The target was the sulfur transfer protein SirA from Megamonas.

Target sequence: MEILDARGLSCPEPVIMLSKAMMSKENKYQMIVDSPTAKENVSNYGKKQGYNVNITEQNGEYTLTFTK

Starting binder sequence: SSYLKKLRVDRLKDIFKEALKNGKEEEAAEAIRKLFGNVPEEKVDKLIKEFNKAVTLFRDFYEEIEDEDDSDDIFEDILDNFLNELLDEVD

The two are predicted to dock like this:
Amino acid sequence: MEILDARGLSCPEPVIMLSKAMMSKENKYQMIVDSPTAKENVSNYGKKQGYNVNITEQNGEYTLTFTK
Amino acid sequence: SSYLKKLRVDRLKDIFKEALKNGKEEEAAEAIRKLFGNVPEEKVDKLIKEFNKAVTLFRDFYEEIEDEDDSDDIFEDILDNFLNELLDEVD
Repeated sequence: MEILDARGLSCPEPVIMLSKAMMSKENKYQMIVDSPTAKENVSNYGKKQGYNVNITEQNGEYTLTFTK
Repeated sequence: SSYLKKLRVDRLKDIFKEALKNGKEEEAAEAIRKLFGNVPEEKVDKLIKEFNKAVTLFRDFYEEIEDEDDSDDIFEDILDNFLNELLDEVD
């Protein structure tokens, strides 16, 4: 569906954006970030919320897929 | 050492929640300097700057979600994540 675009954002903004999106209580979300720190932060948050997290990397950008 | 980190996270969280309530950045900065008294001043100054910026972001965020049933749990999870990352910058 829609990918949450958090490129150029730093902690805590990507996690805040993800948490707002997850209020829709859907089974799948996707987010793109452009730093290893942001990738780690949103991945940890997604796992804590009970999601499985798949991460792909291309050209210094990380796409995370959160699924239940 | 993980015990010490947990104590510092807990103290930072108390300072953060107080700053959210009263908005007094100078009191938060002073409390942080006491907590990290033996850390180089340049690192502590950077930490205080990031901390106070985050207080504003989290206040706005909480106002957006406060009516949601699980808003307190969401807020705590994100705050814990942020403070742990902030502490890693000092260590």

All structures and binding outcomes here are predictions from modelled interfaces, and none was measured.

## Mutant 1: position 30

For binder glutamate 30 to arginine, the predicted binding outlook was neutral. Neither side chain made steady contact with the target from this spot on helix 2, which probably explains why reversing the charge mattered so little. The starting binder remained the parent sequence.

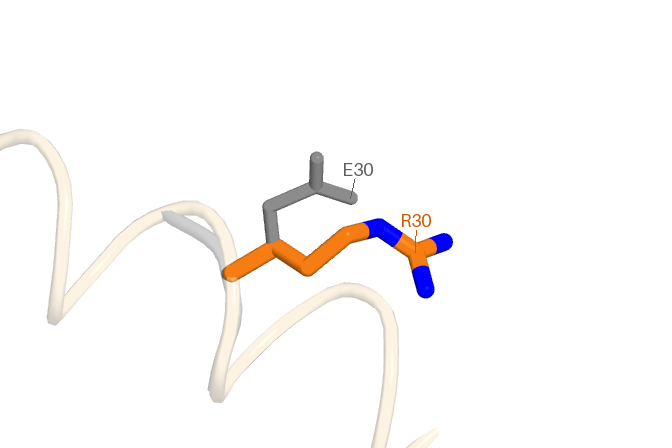
Glutamate 30 to arginine, with the old binder overlaid on the new pose, in the close-up colours of gray for the old side chain, orange for the new and blue for target residues, none of which is near enough to appear here. Throughout, dashed lines are the polar contacts of just the one model drawn; the description keeps to bonds found in a majority of the models.

## Mutant 2: positions 57 and 85

Leucine 57 to phenylalanine and glutamate 85 to lysine, within the binding region, were predicted to disfavor binding. In the parent, Leu57 on helix 3 rested against target Pro12, and Glu85 on helix 4 grazed target Thr37 and Asn41. The mutant could not be placed reliably on the target, so its contacts offered no explanation, and it was dropped.

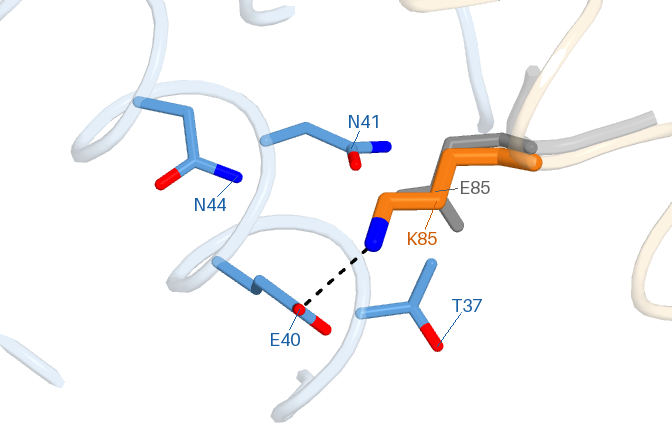
Glutamate 85 to lysine, with target Thr37, Glu40, Asn41 and Asn44.

## Mutant 3: position 85

With glutamate 85 to serine alone, the complex was predicted to be much tighter than with the parent sequence. Where glutamate had only brushed the surface, serine hydrogen bonded to target Asn41. Binder Asn81 also settled against Asn41 and bonded to its backbone, although binder Asp77 lost its salt bridge to target Lys48. A short, uncharged hydroxyl side chain probably let helix 4 sit better against this polar patch. This mutant became the parent sequence.

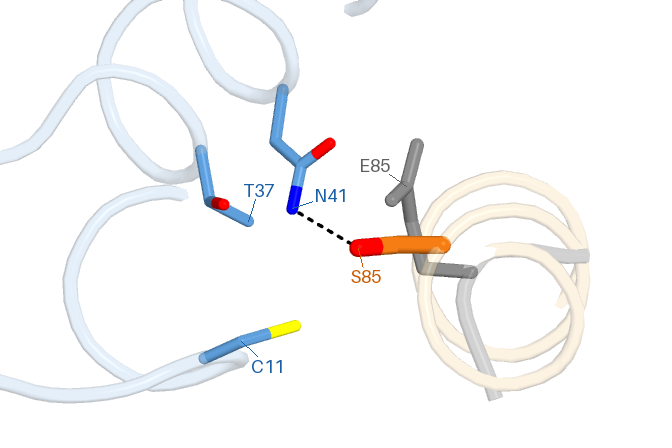
Glutamate 85 to serine, with target Cys11, Thr37 and Asn41.

## Mutant 4: positions 61 and 85

Phenylalanine 61 to leucine with serine 85 to threonine gave a negative computed outcome against the parent sequence. On helix 3, Leu61 kept the ring's contacts with target Ile16 and Lys20 but no longer reached Met23. Thr85 preserved the hydrogen bond to target Asn41 and also touched Cys11, while binder Asp77 regained its salt bridge to target Lys48. Threonine's extra methyl group may have been an awkward fit, but the two mutations were not separated. The parent was kept.

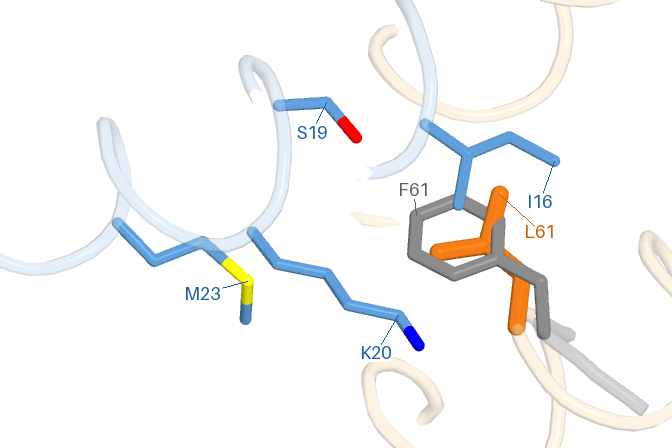
Phenylalanine 61 to leucine, with target Ile16, Ser19, Lys20 and Met23.

## Mutant 5: positions 7 and 17

For leucine 7 to alanine and lysine 17 to tyrosine, the modelled outlook for binding was unchanged. Both positions lay on helix 1 and had no lasting contact with the target before or after. Neither mutation was carried forward.

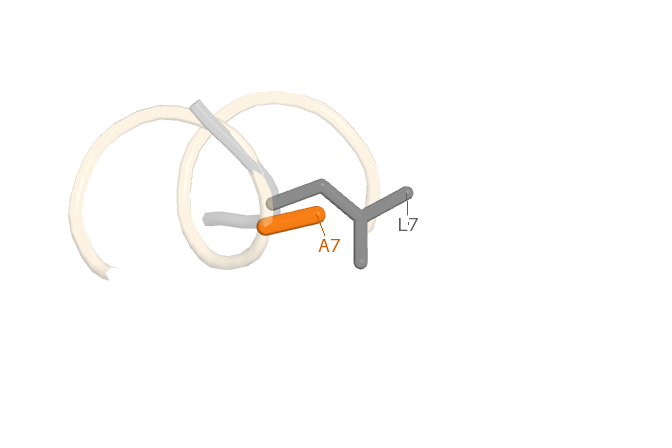
Leucine 7 to alanine, with no target residue close enough to draw.

## Mutant 6: positions 54 and 77

Alanine 54 to tyrosine and aspartate 77 to tyrosine were predicted to work against binding. Tyr54 made fuller contact with target Pro12 than alanine had, but binder Leu57 lost its own contact there. Tyr77 still lay against target Tyr45 and Lys48, without the aspartate's hydrogen bond to Gln49. Binder Ile78 also left target Ser19, and binder Asn81 lost its backbone bond to target Asn41. The added bulk may have disturbed neighbors that already fitted well, and the parent stayed.

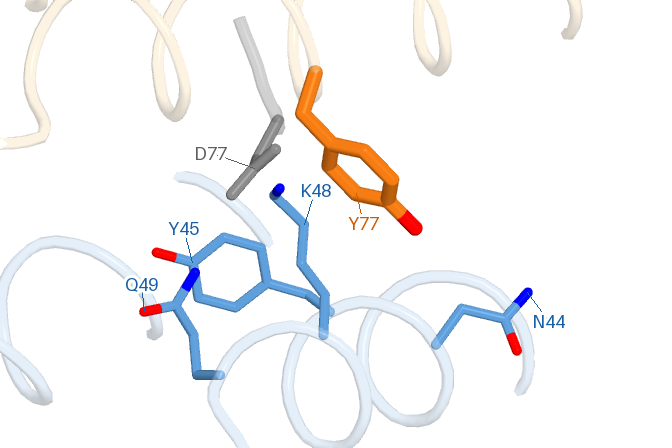
Aspartate 77 to tyrosine, with target Asn44, Tyr45, Lys48 and Gln49.

## Mutant 7: positions 74, 77 and 81

The binder bearing isoleucine 74 to leucine, aspartate 77 to methionine and asparagine 81 to leucine was predicted to form a much looser complex. All three new helix 4 side chains lay against target Tyr45, with position 74 leaving Met23. The hydrogen bonds from binder positions 77 and 81 to target Gln49 and Asn41 disappeared, as did the Ser85 bond to Asn41 and the salt bridge from binder Asp70 to target Lys25. Extra nonpolar contact apparently could not replace these polar pairings. The mutant was discarded.

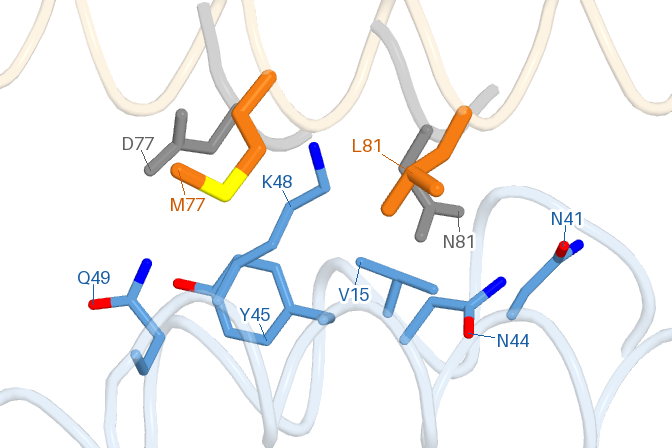
Asparagine 81 to leucine and aspartate 77 to methionine, with target Asn41, Tyr45, Lys48 and Gln49.

## Mutant 8: positions 61, 64 and 78

Phenylalanine 61 to leucine, glutamate 64 to asparagine and isoleucine 78 to tyrosine together were computed to be strongly negative for binding. In the parent, Phe61 and Glu64 both met target Lys20, the latter through a salt bridge, while Ile78 nestled among target Val15, Ile16, Ser19 and Tyr45. No trustworthy arrangement emerged for the mutant. Lost charge pairing and crowding at position 78 were plausible but unconfirmed causes, and the parent was retained.

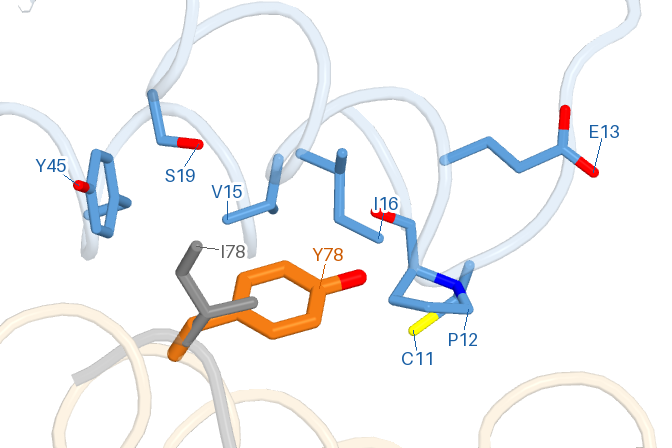
Isoleucine 78 to tyrosine, with the mutant overlaid on the earlier design's pose, near target Val15, Ile16, Ser19 and Tyr45.

## Mutant 9: positions 64 and 81

For glutamate 64 to leucine and asparagine 81 to alanine, the predicted outlook was strongly negative. Leu64 still touched target Lys20 but could not form a salt bridge, and Ala81 had no side-chain group to bond with the backbone of target Asn41. The binder shifted, losing contacts from its Phe61, Ile65 and Asp70 despite new salt bridges from its Glu68 and Asp77. The two original polar residues may have helped hold it in register. The parent stood.

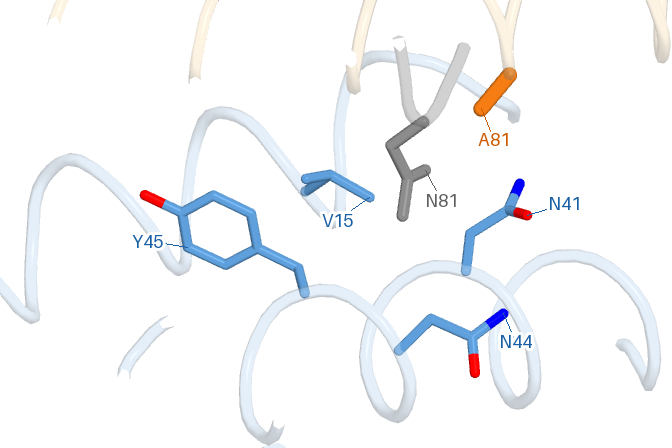
Asparagine 81 to alanine, with target Val15, Asn41, Asn44 and Tyr45.

## Mutant 10: positions 53, 65 and 82

Lysine 53 to arginine, isoleucine 65 to phenylalanine and phenylalanine 82 to leucine strongly disfavored binding in the model. Lys53 had only skimmed target Ser10, whereas arginine bonded to Ser10 and the Cys11 backbone and formed a salt bridge with Glu13. Phe65 added target Lys20 to its contact with Met23, and Leu82 stayed on target Cys11 and Pro12. These contacts did not explain the decline, though leucine may have covered that site less well than a ring. The mutant was rejected.

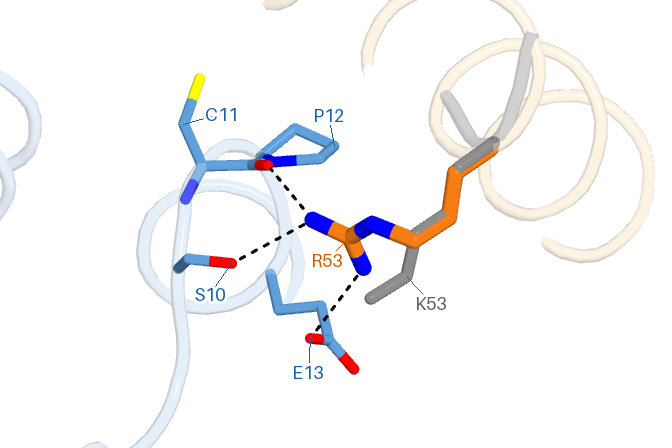
Lysine 53 to arginine, with target Ser10, Cys11, Pro12 and Glu13.

## Mutant 11: positions 65 and 82

With isoleucine 65 to valine and phenylalanine 82 to glutamate, the complex was expected to be far looser than the parent's. Ile65 had leaned on target Met23, and Phe82 had covered target Cys11 and Pro12. The mutant's position on the target was uncertain. A carboxylate would probably be costly to bury against that nonpolar patch, although the shorter valine could also have contributed. Neither mutation was kept.

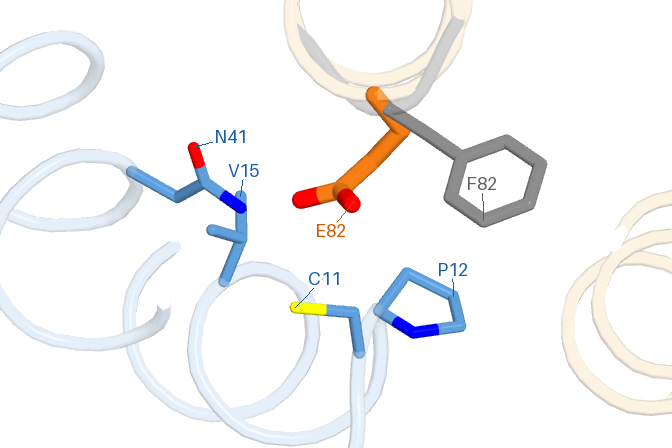
Phenylalanine 82 to glutamate, with target Cys11, Pro12, Val15 and Asn41.

## Mutant 12: position 70

Aspartate 70 to tyrosine was computed to be negative for binding relative to the parent sequence. From the loop between helices 3 and 4, aspartate had formed a salt bridge with target Lys25. Tyrosine lay along that lysine and hydrogen bonded to it, but carried no charge. Because this was the only mutation, it suggested that the charge pairing was worth more than the added surface. Asp70 was retained.

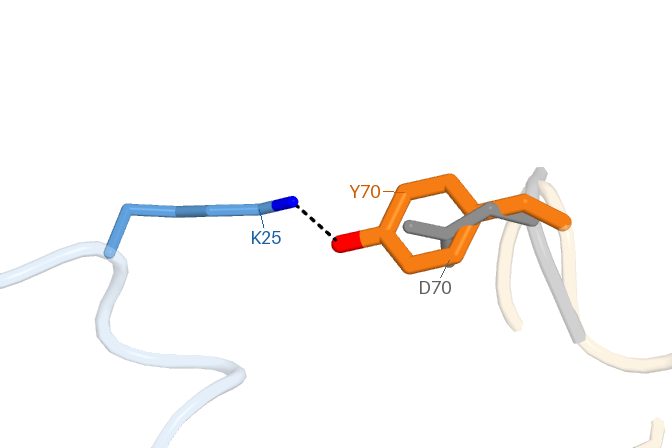
Aspartate 70 to tyrosine, with target Lys25.

## Mutant 13: positions 57 and 61

For leucine 57 to serine and phenylalanine 61 to leucine, the predicted binding outlook was positive. Ser57 stayed against target Pro12 and added a hydrogen bond to Glu13, which leucine could not make. Leu61 again held target Ile16 and Lys20 while giving up Met23. Since Leu61 had also appeared in less favorable mutants, the new hydrogen bond was an appealing explanation, but neither mutation was tested alone. Both entered the parent sequence.

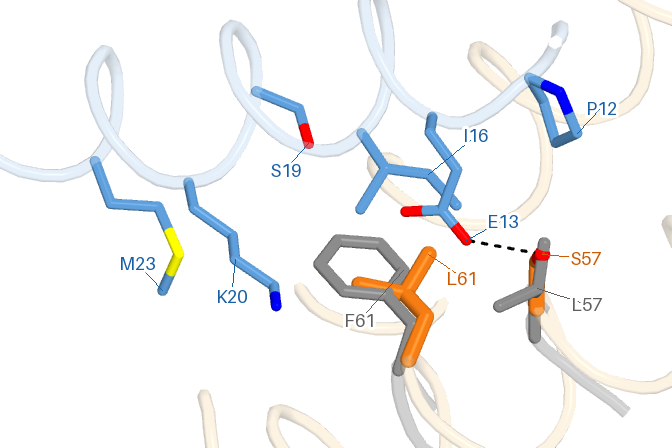
Phenylalanine 61 to leucine and leucine 57 to serine, with target Pro12, Glu13, Ile16, Lys20 and Met23.

## Mutant 14: positions 74 and 78

Isoleucine 74 to valine and isoleucine 78 to valine, both on helix 4, were predicted to favor binding. Val74 kept the contact with target Met23. Val78 held on to target Val15 and Tyr45 but no longer reached Ile16 or Ser19, and binder Asp77 gained contact with Tyr45. Trimming a carbon from each side chain may have let the helix seat more comfortably while keeping this face nonpolar. The pair was carried forward as the new parent.

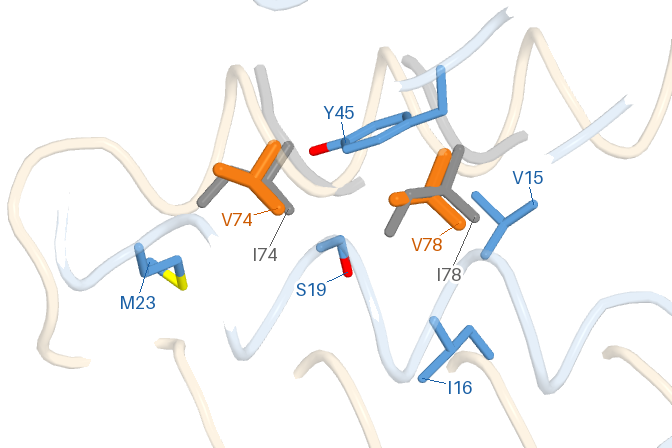
Isoleucine 78 to valine and isoleucine 74 to valine, with target Val15, Ile16, Ser19, Met23 and Tyr45.

## Mutant 15: positions 22 and 60

The modelled complex bearing asparagine 22 to threonine and aspartate 60 to arginine was about as tight as the parent's. Position 22 on helix 1 stayed clear of the target. Arg60 formed a salt bridge with target Glu13 where aspartate had made no steady contact, but binder Glu64 and Asp77 lost their packing against target Lys20 and Tyr45, respectively. Gains and losses may have cancelled, and the parent was unchanged.

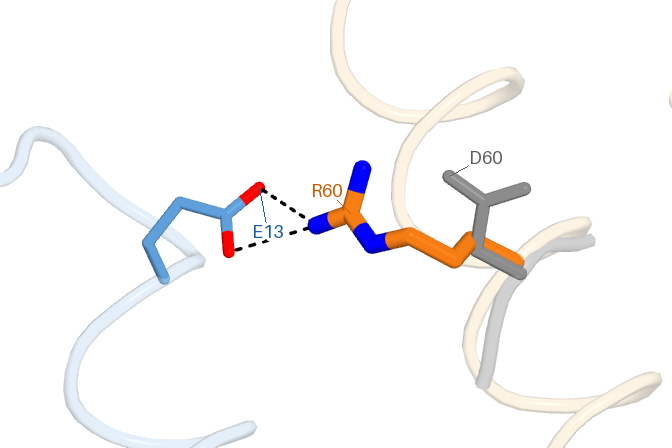
Aspartate 60 to arginine, with target Glu13.

## Mutant 16: positions 54, 61 and 64

Alanine 54 to phenylalanine, leucine 61 to phenylalanine and glutamate 64 to lysine gave a sharply negative computed outcome. The parent's residues had met target Pro12, Ile16 and Lys20, but the mutant yielded no dependable binding arrangement. Earlier parents had accommodated Phe61, so the likelier causes were a bulky ring beside Pro12 and a positive charge in place of the salt bridge to Lys20. The mutant was set aside.

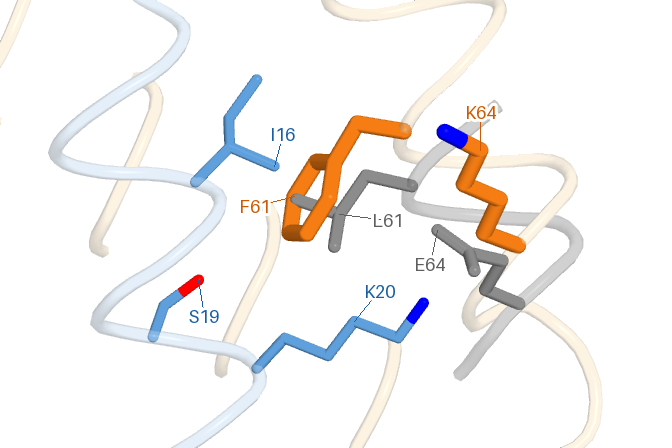
Leucine 61 to phenylalanine and glutamate 64 to lysine, with target Ile16, Ser19 and Lys20.

## Mutant 17: positions 61, 82 and 85

For leucine 61 to glutamine, phenylalanine 82 to serine and serine 85 to asparagine, the predicted outlook was much poorer. The mutations replaced the nonpolar partners of target Ile16, Cys11 and Pro12 and enlarged the side chain that bonded to target Asn41. The model could not dock the mutant with confidence, perhaps because too little hydrophobic surface remained. The parent was kept.

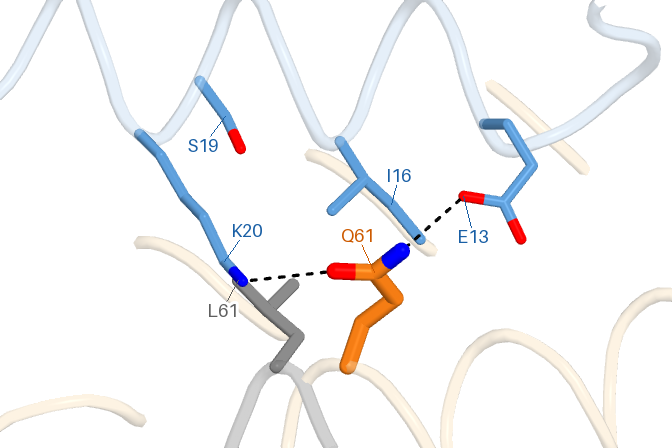
Leucine 61 to glutamine, with target Glu13, Ile16, Ser19 and Lys20.

## Mutant 18: positions 9, 67 and 68

Valine 9 to phenylalanine, aspartate 67 to glycine and glutamate 68 to lysine were predicted to favor binding. Position 9 on helix 1 and position 67 in the loop had no steady target contact in either form. Lys68 lay against target Met23 as glutamate had, and binder Asp77 lost contact with target Tyr45. The contacts did not account for the gain, which might have come from altered loop flexibility or charge. All three joined the parent sequence.

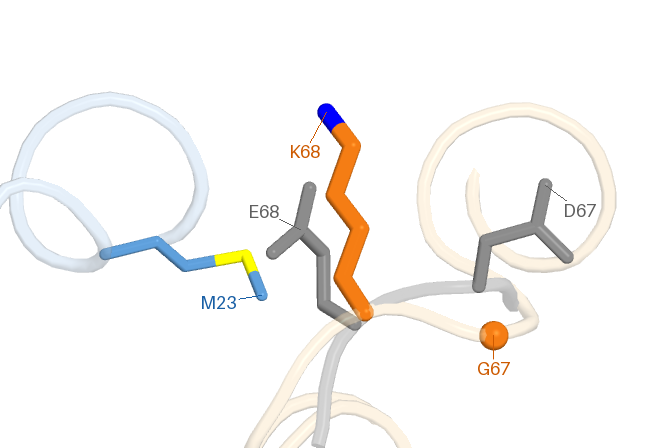
Glutamate 68 to lysine and aspartate 67 to glycine, with target Met23.

## Mutant 19: positions 54, 61 and 74

With alanine 54 to tryptophan, leucine 61 to glutamine and valine 74 to tryptophan, the complex was predicted to be far looser. Large rings replaced the small side chains against target Pro12 and Met23, and a polar amide replaced the leucine against target Ile16 and Lys20. No reliable placement was found, leaving crowding and lost hydrophobic contact as possibilities. The mutations were not adopted.

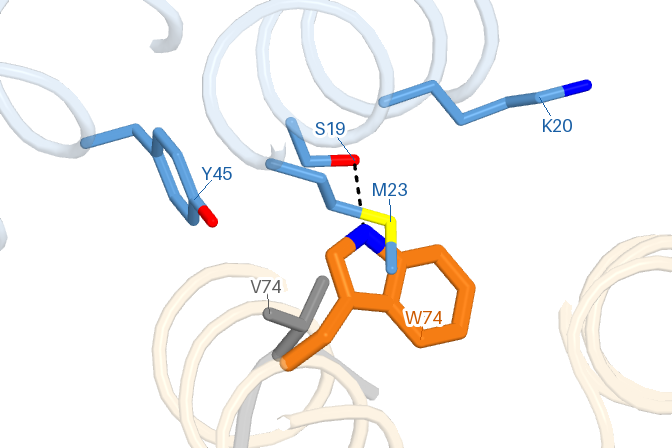
Valine 74 to tryptophan, with target Ser19, Lys20, Met23 and Tyr45.

## Final design and what the target wanted

Mutant 18 was the best design overall, with a confidently modelled interface and far better predicted binding than the start. It combined the mutations of mutants 3, 13, 14 and 18.

Final binder sequence: SSYLKKLRFDRLKDIFKEALKNGKEEEAAEAIRKLFGNVPEEKVDKLIKEFNKAVTSFRDLYEEIEGKDDSDDVFEDVLDNFLNSLLDEVD

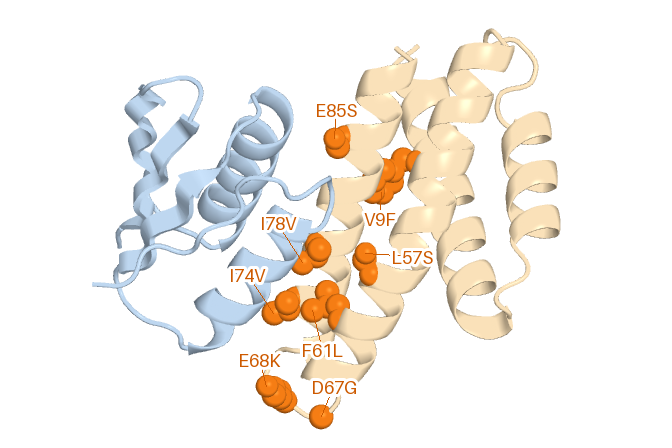
The whole final complex, with the target in pale blue, the binder in pale orange and side chains that differ from the start as orange spheres.

The predictions favored a closely fitted nonpolar face on binder helices 3 and 4. Binder Ala54, Phe58 and Phe82 covered target Pro12, with Phe82 also on Cys11. Binder Leu61 met target Ile16 and Lys20, binder Ile65 and Val74 met target Met23, and binder Val78 met target Val15 and Tyr45.

Around that face, the predictions favored matched polar partners. Acidic binder Glu64 and Asp70 paired with target Lys20 and Lys25, while binder Ser57 and Asp77 hydrogen bonded to target Glu13 and Gln49. Binder Asn81 and Ser85 both bonded to target Asn41, and serine at 85 was the only gain traced to a single mutation.

The predictions argued against large rings at binder positions 54, 74 and 78, polar residues at 61, anything tried in place of Phe82, and removal of the polar groups at 64, 77 and 81 or the charge at 70. Except at position 70, those cautions came from combined mutations and were less certain. Overall, they favored compact side chains that preserved existing pairings over bulkier ones that merely added contact.